The target was a GntR C-terminal domain-containing protein from Burkholderiales.

Target sequence: MHIEIDTFRQSIRHGDAAWRTRLQQAFDELAAVEQPVCAEHRLRWEHLNARFHEALIAAHASPWTLKVLRLLTRHGERYRRYAIGLVDSGRDVHAEHREIFELAMAGLEARAALALEAHIRATPDLLLRAQRDGMKVLPG

Starting nanobody, numbered sequentially along the chain: DVQLQASGGGSVQAGGSLRLSCVASQNIDLDRVAGWYRQVPGSQRERVALIYKDYADYAGSVEGRFTISRDNAKNSIYLQMNNLKPEDSAVYYCRAFHRESYWGQGTQVTVSS

Co-folded model of the target and the binder:
Amino acid sequence: MHIEIDTFRQSIRHGDAAWRTRLQQAFDELAAVEQPVCAEHRLRWEHLNARFHEALIAAHASPWTLKVLRLLTRHGERYRRYAIGLVDSGRDVHAEHREIFELAMAGLEARAALALEAHIRATPDLLLRAQRDGMKVLPG
Amino acid sequence: DVQLQASGGGSVQAGGSLRLSCVASQNIDLDRVAGWYRQVPGSQRERVALIYKDYADYAGSVEGRFTISRDNAKNSIYLQMNNLKPEDSAVYYCRAFHRESYWGQGTQVTVSS
Repeated sequence: MHIEIDTFRQSIRHGDAAWRTRLQQAFDELAAVEQPVCAEHRLRWEHLNARFHEALIAAHASPWTLKVLRLLTRHGERYRRYAIGLVDSGRDVHAEHREIFELAMAGLEARAALALEAHIRATPDLLLRAQRDGMKVLPG
Repeated sequence: DVQLQASGGGSVQAGGSLRLSCVASQNIDLDRVAGWYRQVPGSQRERVALIYKDYADYAGSVEGRFTISRDNAKNSIYLQMNNLKPEDSAVYYCRAFHRESYWGQGTQVTVSS
């Protein structure tokens, strides 16, 4: 988590017009399939969500940093897949992505970092609740 | 279909003050990111001040001299510019970021020594 947040802050601080263009494209593609997220688009959503998170950090990520963050992102993707199945969570995932995106594009580094951190932390909490609820249902 | 109208520019002596206004034509959420940028001919636009909810951020060159504020009831943002310097001369643009960026047409500020 700290590596991803720190890399994100550095990308906002040092990102150029090309980075902003690629981030805009990644956001637009993701937005098109998460209002709302549906079963027909779930696999496409997972791909575009991963690409959006990579785009957020792309201005500062070294090849080594990208390898570490891809490993961490794979774990996050697993949790996010579970969290999408928890529609009753009350989360508006698109609104969370939109806030992160708009703060990043505006260069509001500290606020963008807080929004990303909250987003990442919320995903594991939803998956833990889903695991507990699912275990209760199985035993008869 | 959102339009931003910037006003309040003009000519002033160094040390003087100006207040810029930016009014949105309709239905934008000014609680999201909005702010002011400036551009000198031949340069890229540079960020001057941004506001997000109750948080404001300033370029170092204007911190302590400029204040950004927002009036949601009037659908407006403002930039109070005090202790103006000749290097503050530029066209000032307001920006509202609401899924995509909306820019005002610009207002000229000229500070003479």

All structures and outcomes described here were computed, and none was measured experimentally.

The first candidate was Val33Ile+Tyr52His. In the binder, Val33 of CDR1 lay against target Ala106 and Leu108, while Tyr52 of CDR2 hydrogen-bonded to target Glu99 and touched Leu103. The mutant was expected to bind about as well as its parent, the starting design, which was retained. The larger Ile33 additionally reached target Glu102 and Leu103, and His52 bonded to target Arg111 instead of Glu99. Binder Arg32 lost its packing against target Arg98, so gains and losses may have cancelled.

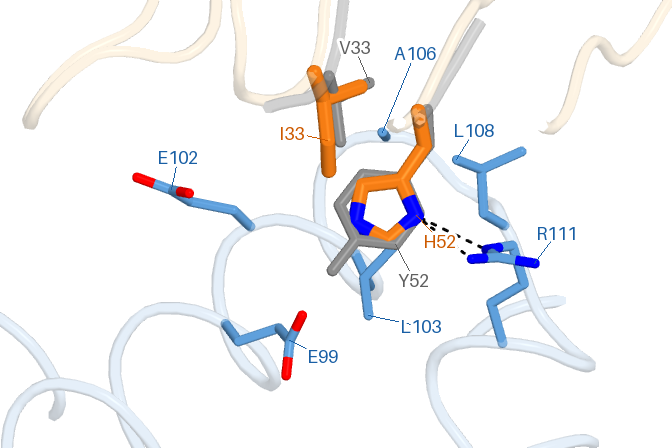
Val33Ile+Tyr52His near target Glu99, Glu102, Leu103 and Arg111, with old side chains gray, new ones orange and target residues blue. The close-ups each come from a single predicted structure, whose polar contacts are dashed; the description keeps to bonds found in a majority of the models.

Leu50Lys+Asp54Asn+Asp57Pro+Phe97Tyr spanned two loops. In CDR2, Leu50 contacted target Ala106 and Leu108, Asp54 grazed Arg111 and Asp57 rested on Leu108; in CDR3, Phe97 met target Glu102. The modelled variant appeared a far weaker binder and could not be placed reliably. A charge on a nonpolar patch or a backbone-constraining proline could have been responsible, but no edit was isolated.

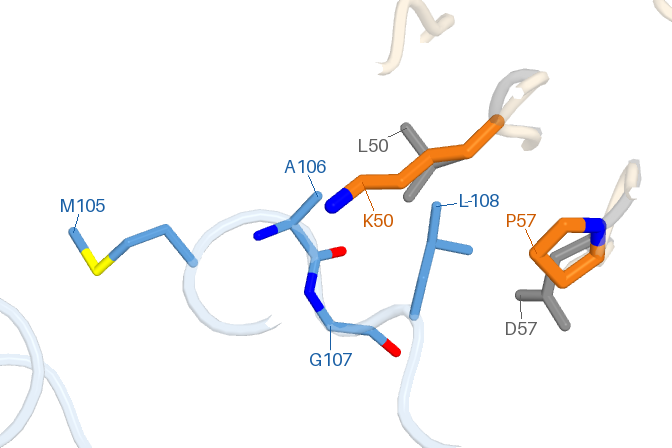
Leu50Lys and Asp57Pro, overlaid on the parent's pose, near target Ala106 and Leu108.

Leu30Phe+Arg99Gly altered a CDR1 leucine with no persistent target contact and a CDR3 arginine whose backbone hydrogen-bonded to target Glu102. According to the prediction, the pair made the binder better at holding the target, and this candidate became the parent. Phe30 gained no lasting contact and Gly99 kept the backbone bond, which requires no side chain. The contacts therefore did not explain the gain, although glycine may have let the loop settle more easily.

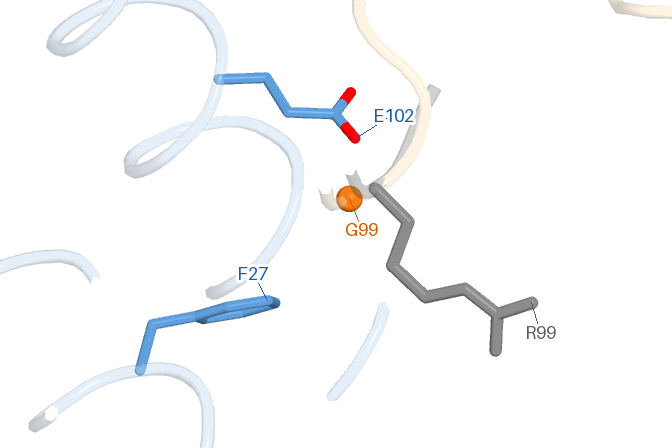
Arg99Gly near target Phe27 and Glu102.

In Asp31Ser+Tyr52His+Ala56Leu, only Tyr52 had steadily engaged the target, at Glu99 and Leu103; Asp31 in CDR1 and Ala56 in CDR2 had not. This candidate was a weaker predicted hit than the parent. His52 added a hydrogen bond to target Arg111, and binder Tyr37 gained one to the backbone of target Ala106. However, binder Arg47 and Gly99 lost their bonds to target Ala106 and Glu102, respectively, and Val33 left target Leu108. These scattered changes suggested an unfavorable shift in seating.

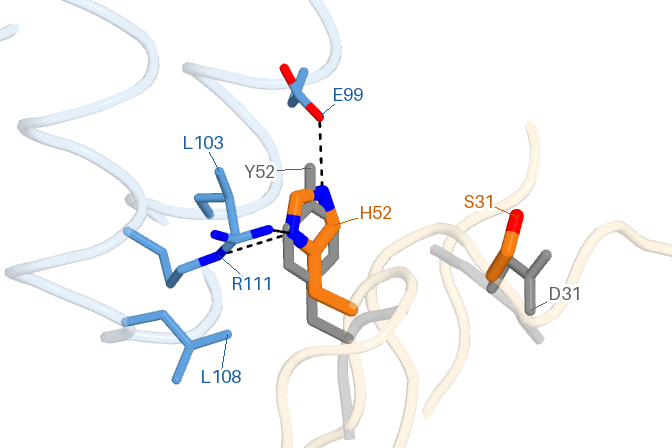
Tyr52His and Asp31Ser, with target Glu99, Leu103 and Arg111.

Asp57Trp+Phe97Tyr enlarged two binder residues: Asp57, beside target Leu108, and Phe97, which in this parent lay across target Glu102, Met105 and Ala106. The computed association was far weaker than the parent's, with no dependable binding geometry. Either the bulky indole or the added hydroxyl, which is costly to bury without a partner, may have fitted poorly.

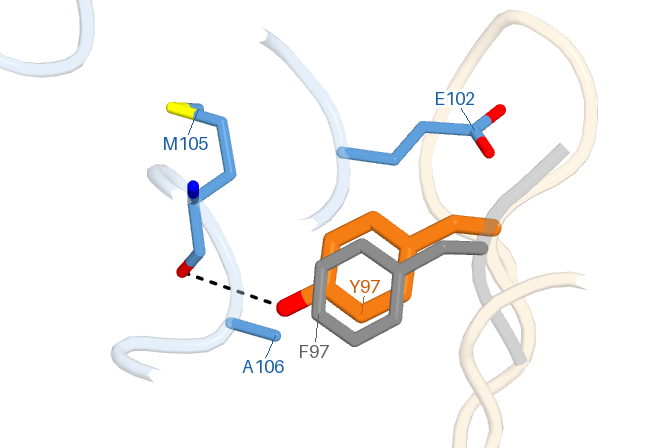
Phe97Tyr beside target Glu102, Met105 and Ala106.

Arg32Gln+Tyr52Phe+Phe97Glu included CDR1 Arg32, which formed a salt bridge with target Glu102 while lying against the like-charged Arg98. Tyr52 had bonded to target Glu99, and Phe97 had covered the helix from Glu102 to Ala106. Per the model, these edits probably impaired recognition severely, and no convincing complex emerged. They removed a positive charge and a hydrogen-bonding hydroxyl while introducing a carboxylate near target Glu102, all plausibly unfavorable on an acidic surface.

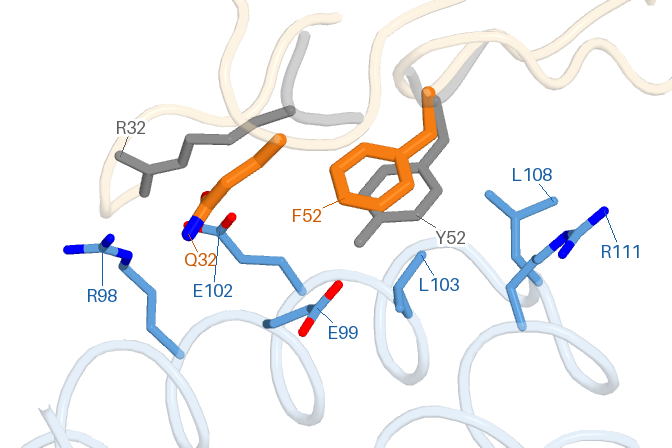
Tyr52Phe and Arg32Gln, superposed on the parent's pose, near target Arg98, Glu99 and Glu102.

Leu50Phe+Phe97Tyr changed two binder residues that shared target Ala106, with Leu50 also touching Leu108. The mutant was expected to bind far less avidly than the parent, and its position on the target was uncertain. Since phenylalanine is also nonpolar, hydrophobicity alone may have been insufficient at position 50, although the recurring Phe97Tyr could equally have caused the loss.

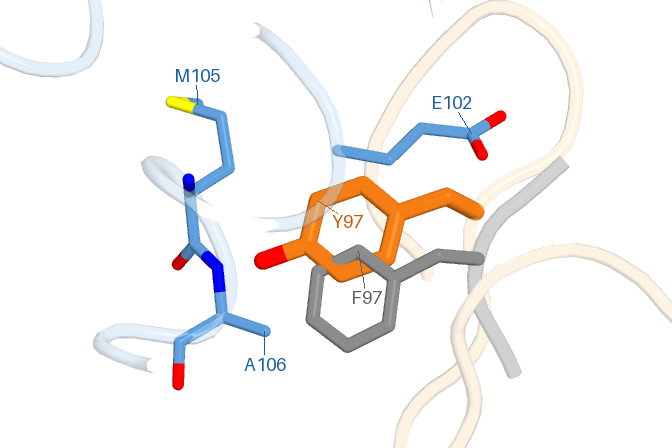
Phe97Tyr with target Glu102, Met105 and Ala106.

Leu50Phe+Tyr52Lys+Gly99Thr replaced the binder residues contacting target Ala106 and Leu108, Glu99 and Leu103, and Glu102, respectively. When modelled, the variant seemed a much weaker binder and had no well-defined placement. Retaining Phe97 was thus not enough. Lysine could complement target Glu99 in charge, but lacked the flat ring that may have suited Leu103; the other edits remained possible causes.

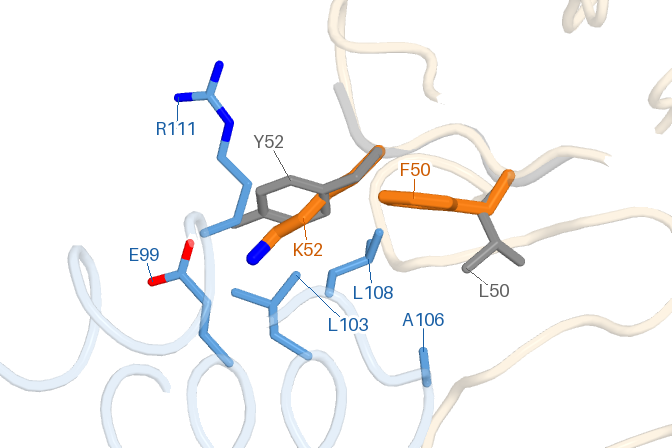
Tyr52Lys and Leu50Phe, overlaid on the parent's pose, near target Glu99, Leu103 and Leu108.

Lys53Pro+Tyr55Thr+Gly99Gln altered CDR2, where Lys53 formed a salt bridge with target Glu99 and Tyr55 leaned on target Arg111, along with the glycine bonded to target Glu102. The prediction made this binder far worse at holding the target, without a trustworthy arrangement of the chains. Losing both a charge pair and an aromatic contact was a plausible cause. Size alone at position 99 was less persuasive, because arginine had been accommodated there.

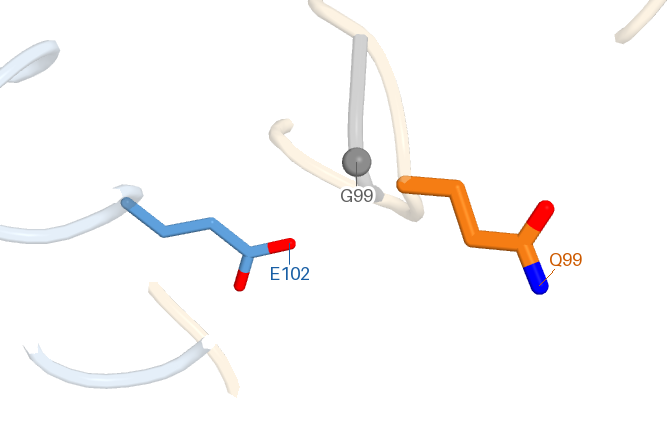
Gly99Gln, superposed on the parent's pose, beside target Glu102.

Arg32Gln+Gly99Asp changed two partners of target Glu102, one attached by a salt bridge and the other through its backbone. The candidate was a far weaker predicted hit than the parent and could not be positioned with confidence. Removing a cation while adding an anion probably made this region less compatible with the target glutamate.

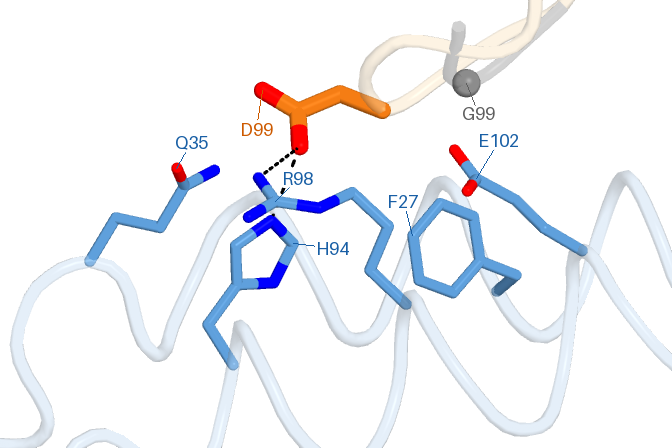
Gly99Asp with target Phe27, Arg98 and Glu102.

Asp31Ser+Tyr52His+Glu100Gly revisited the tyrosine on target Glu99 and Leu103; neither Asp31 nor Glu100 of CDR3 had a stable contact. The computed association was stronger than the parent's, and all three edits were carried forward. His52 hydrogen-bonded to both Glu99 and Arg111 of the target while staying against Leu103. Gly100 brushed target Gln24 and the Gly99 backbone gained a bond to it, although Val33 left target Leu108. Because the same first two edits had fared worse alongside Ala56Leu, the difference lay in adding Glu100Gly, keeping Ala56, or both. A more flexible, less acidic CDR3 may have approached the target more readily.

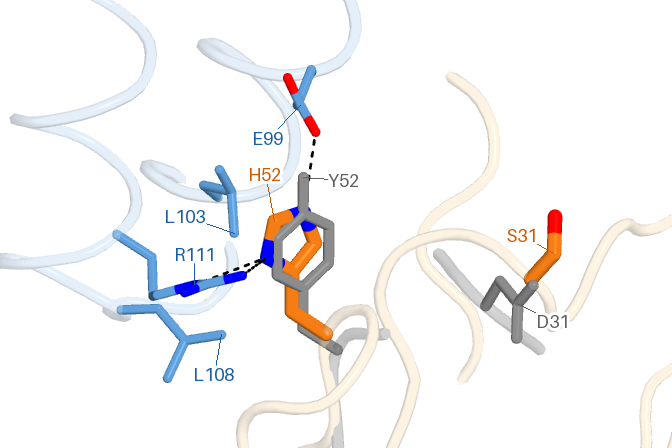
Tyr52His and Asp31Ser, with target Glu99, Leu103, Leu108 and Arg111.

Ile28Val+Asp29Thr+Asp54Ser+Asp57Glu lay mostly at the periphery. The two CDR1 residues lacked regular contacts, Asp54 grazed target Arg111, and Asp57 rested on target Leu108. Per the model, the combination probably enhanced recognition, and it became the parent. Glu57 preserved the contact with Leu108, while the other three made no consistent contact. Reduced negative charge may have helped near the target's glutamates, but the contacts offered no clear explanation.

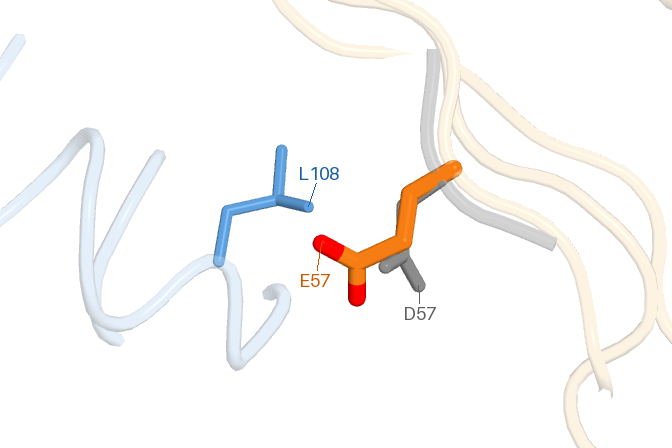
Asp57Glu beside target Leu108.

Arg32Gly+Leu50Tyr+Arg95Ile+Phe97Ser replaced the salt-bridge partner of target Glu102, both nonpolar residues on target Ala106, and a CDR3 arginine that skimmed target Met105. The mutant was expected to bind far less avidly than the parent, and no credible binding mode was found. Glycine and serine probably could not replace the charge of Arg32 and the broad surface of Phe97, though individual effects were unresolved.

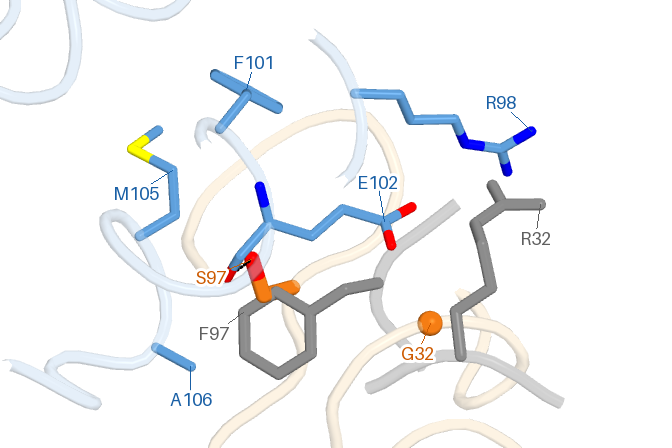
Phe97Ser and Arg32Gly near target Arg98, Glu102, Met105 and Ala106.

Arg32Lys+Leu50Ile+Phe97Tyr+Gly100Gln largely conserved the chemistry facing target Glu102, Met105, Ala106 and Leu108, while adding a side chain near target Gln24. The modelled variant appeared a far weaker binder, with its orientation unresolved. Exact shape may have mattered more than chemical class. Every candidate containing Phe97Tyr had fared this way, although that edit was never made alone.

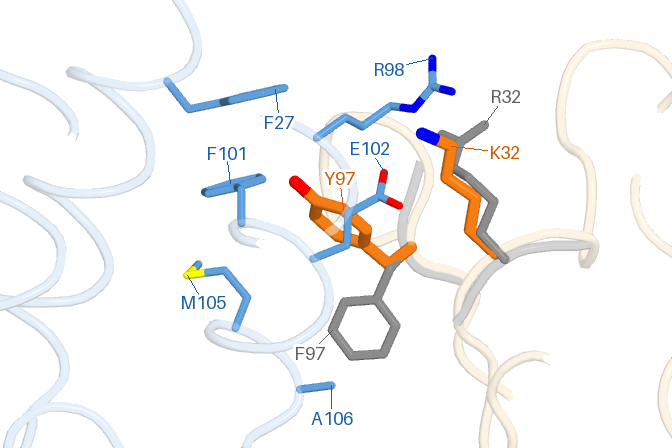
Phe97Tyr and Arg32Lys, overlaid on the parent's pose, near target Arg98, Glu102 and Met105.

In Thr29Ser+Val33Ile+Ala56Leu+His98Asp, Val33 had contacted target Glu102 and Leu103, and His98 of CDR3 had lightly touched Glu102; the other two had no steady partner. According to the prediction, the edits made the binder worse at holding the target. Ile33 additionally reached target Ala106, but Asp98 brought a negative charge close to Glu102, and repulsion may have outweighed the added packing.

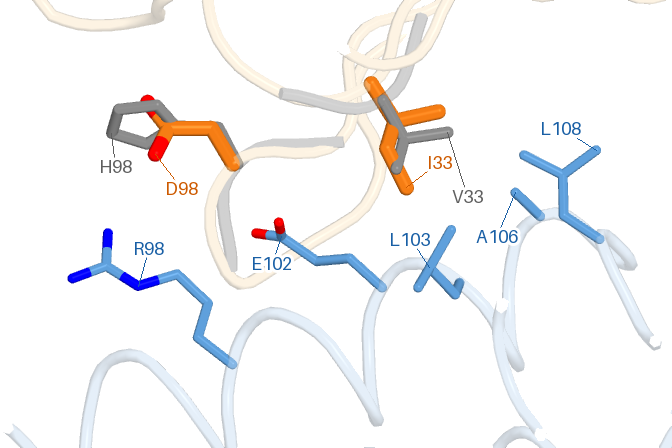
Val33Ile and His98Asp near target Glu102, Leu103 and Ala106.

Val33Ile+Ser54Thr+His98Asp repeated the two edits near target Glu102 and changed a CDR2 serine without lasting contacts. It was a weaker predicted hit than the parent. Ile33 again reached target Ala106 and binder His52 gained packing against target Arg111, while Asp98 only grazed Glu102, so the contacts did not account for the decline. His98Asp was the likelier cause, since Val33Ile had appeared in a neutral candidate, albeit from another parent.

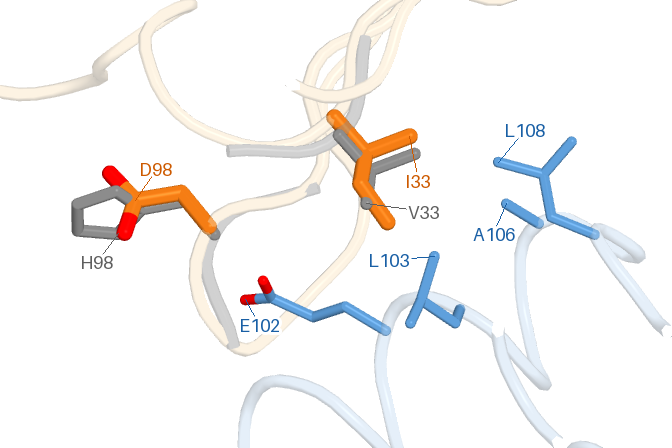
Val33Ile and His98Asp with target Glu102, Leu103, Ala106 and Leu108.

Arg32Asp+Lys53Trp+Tyr55Asp replaced the salt-bridge partners of target Glu102 and Glu99, and the ring against target Arg111. The computed association was far weaker than the parent's. Asp32 and Asp55 formed new salt bridges with target Arg98 and Arg111, respectively, but Asp32 also lay near the like-charged Glu102. Trp53 scarcely reached target Glu99, and His52 exchanged its hydrogen bond to Arg111 for packing. Pairing with the target's arginines apparently did not compensate for abandoning its glutamates.

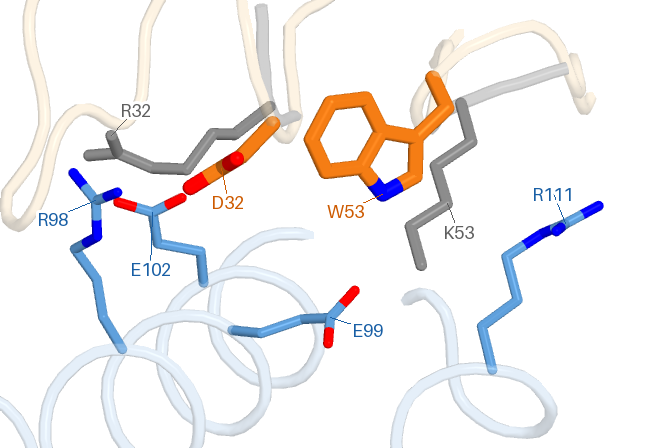
Arg32Asp and Lys53Trp near target Arg98, Glu99 and Glu102.

Arg32Lys+Phe97Pro+Gly100Ala changed the arginine paired with target Glu102, the ring over Glu102, Met105 and Ala106, and the glycine near target Gln24. Per the model, recognition was probably greatly impaired. Lys32 touched target Glu99 and, like Val33, made a backbone hydrogen bond with Glu102, but the salt bridge was gone. Pro97 reached only Glu102, Ala100 had no stable contact, and binder Arg47 and Gly99 lost their bonds to target Gly107 and Glu102. Proline may have both reduced the packing surface and reshaped CDR3.

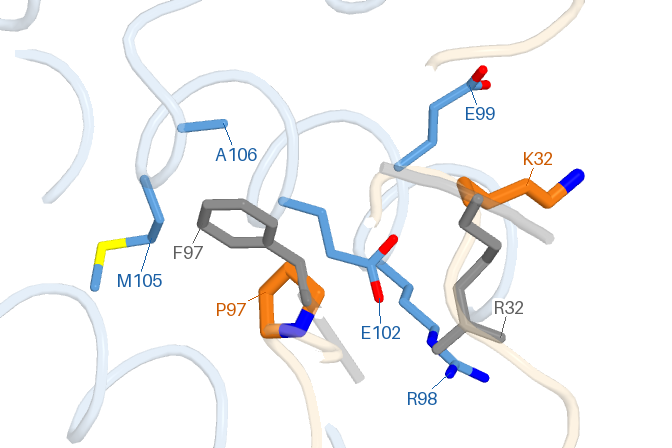
Phe97Pro and Arg32Lys near target Glu99, Glu102, Met105 and Ala106.

The best design carried Ile28Val+Asp29Thr+Leu30Phe+Asp31Ser+Tyr52His+Asp54Ser+Asp57Glu+Arg99Gly+Glu100Gly. It had a confidently modelled interface and was predicted to bind far better than the starting nanobody.

Its sequence was: DVQLQASGGGSVQAGGSLRLSCVASQNVTFSRVAGWYRQVPGSQRERVALIHKSYAEYAGSVEGRFTISRDNAKNSIYLQMNNLKPEDSAVYYCRAFHGGSYWGQGTQVTVSS

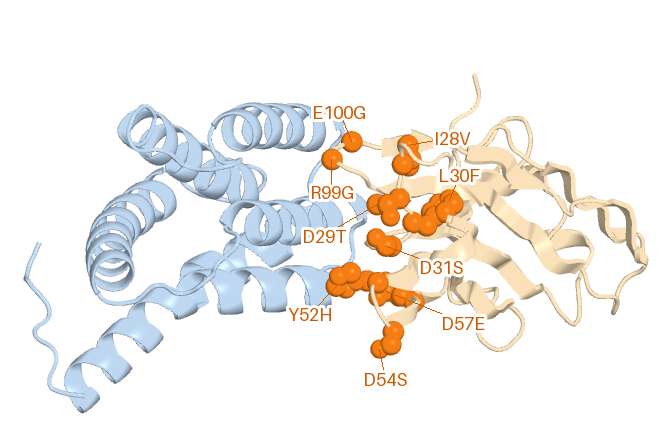
The final complex, with the target pale blue, the binder pale orange and side chains differing from the start as orange spheres.

Overall, the predictions favored positive side chains facing the target's helical glutamates, Arg32 at Glu102 and Lys53 at Glu99, and closely fitting nonpolar ones nearby, Phe97 over target Met105 and Ala106, Leu50 on Ala106 and Leu108, and Val33 on Leu103. Around these, binder His52 bridged target Glu99 and Arg111, Tyr55 and Glu57 rested on target Arg111 and Leu108, and framework Arg47 held the target backbone at Ala106 and Gly107. Gains accompanied glycines at binder positions 99 and 100 and fewer acidic residues at the periphery. The predictions disfavored new carboxylates near target Glu102 and every combination that replaced Arg32, Leu50 or Phe97, even conservatively. Because edits always came in groups, these preferences for individual positions remained inferences.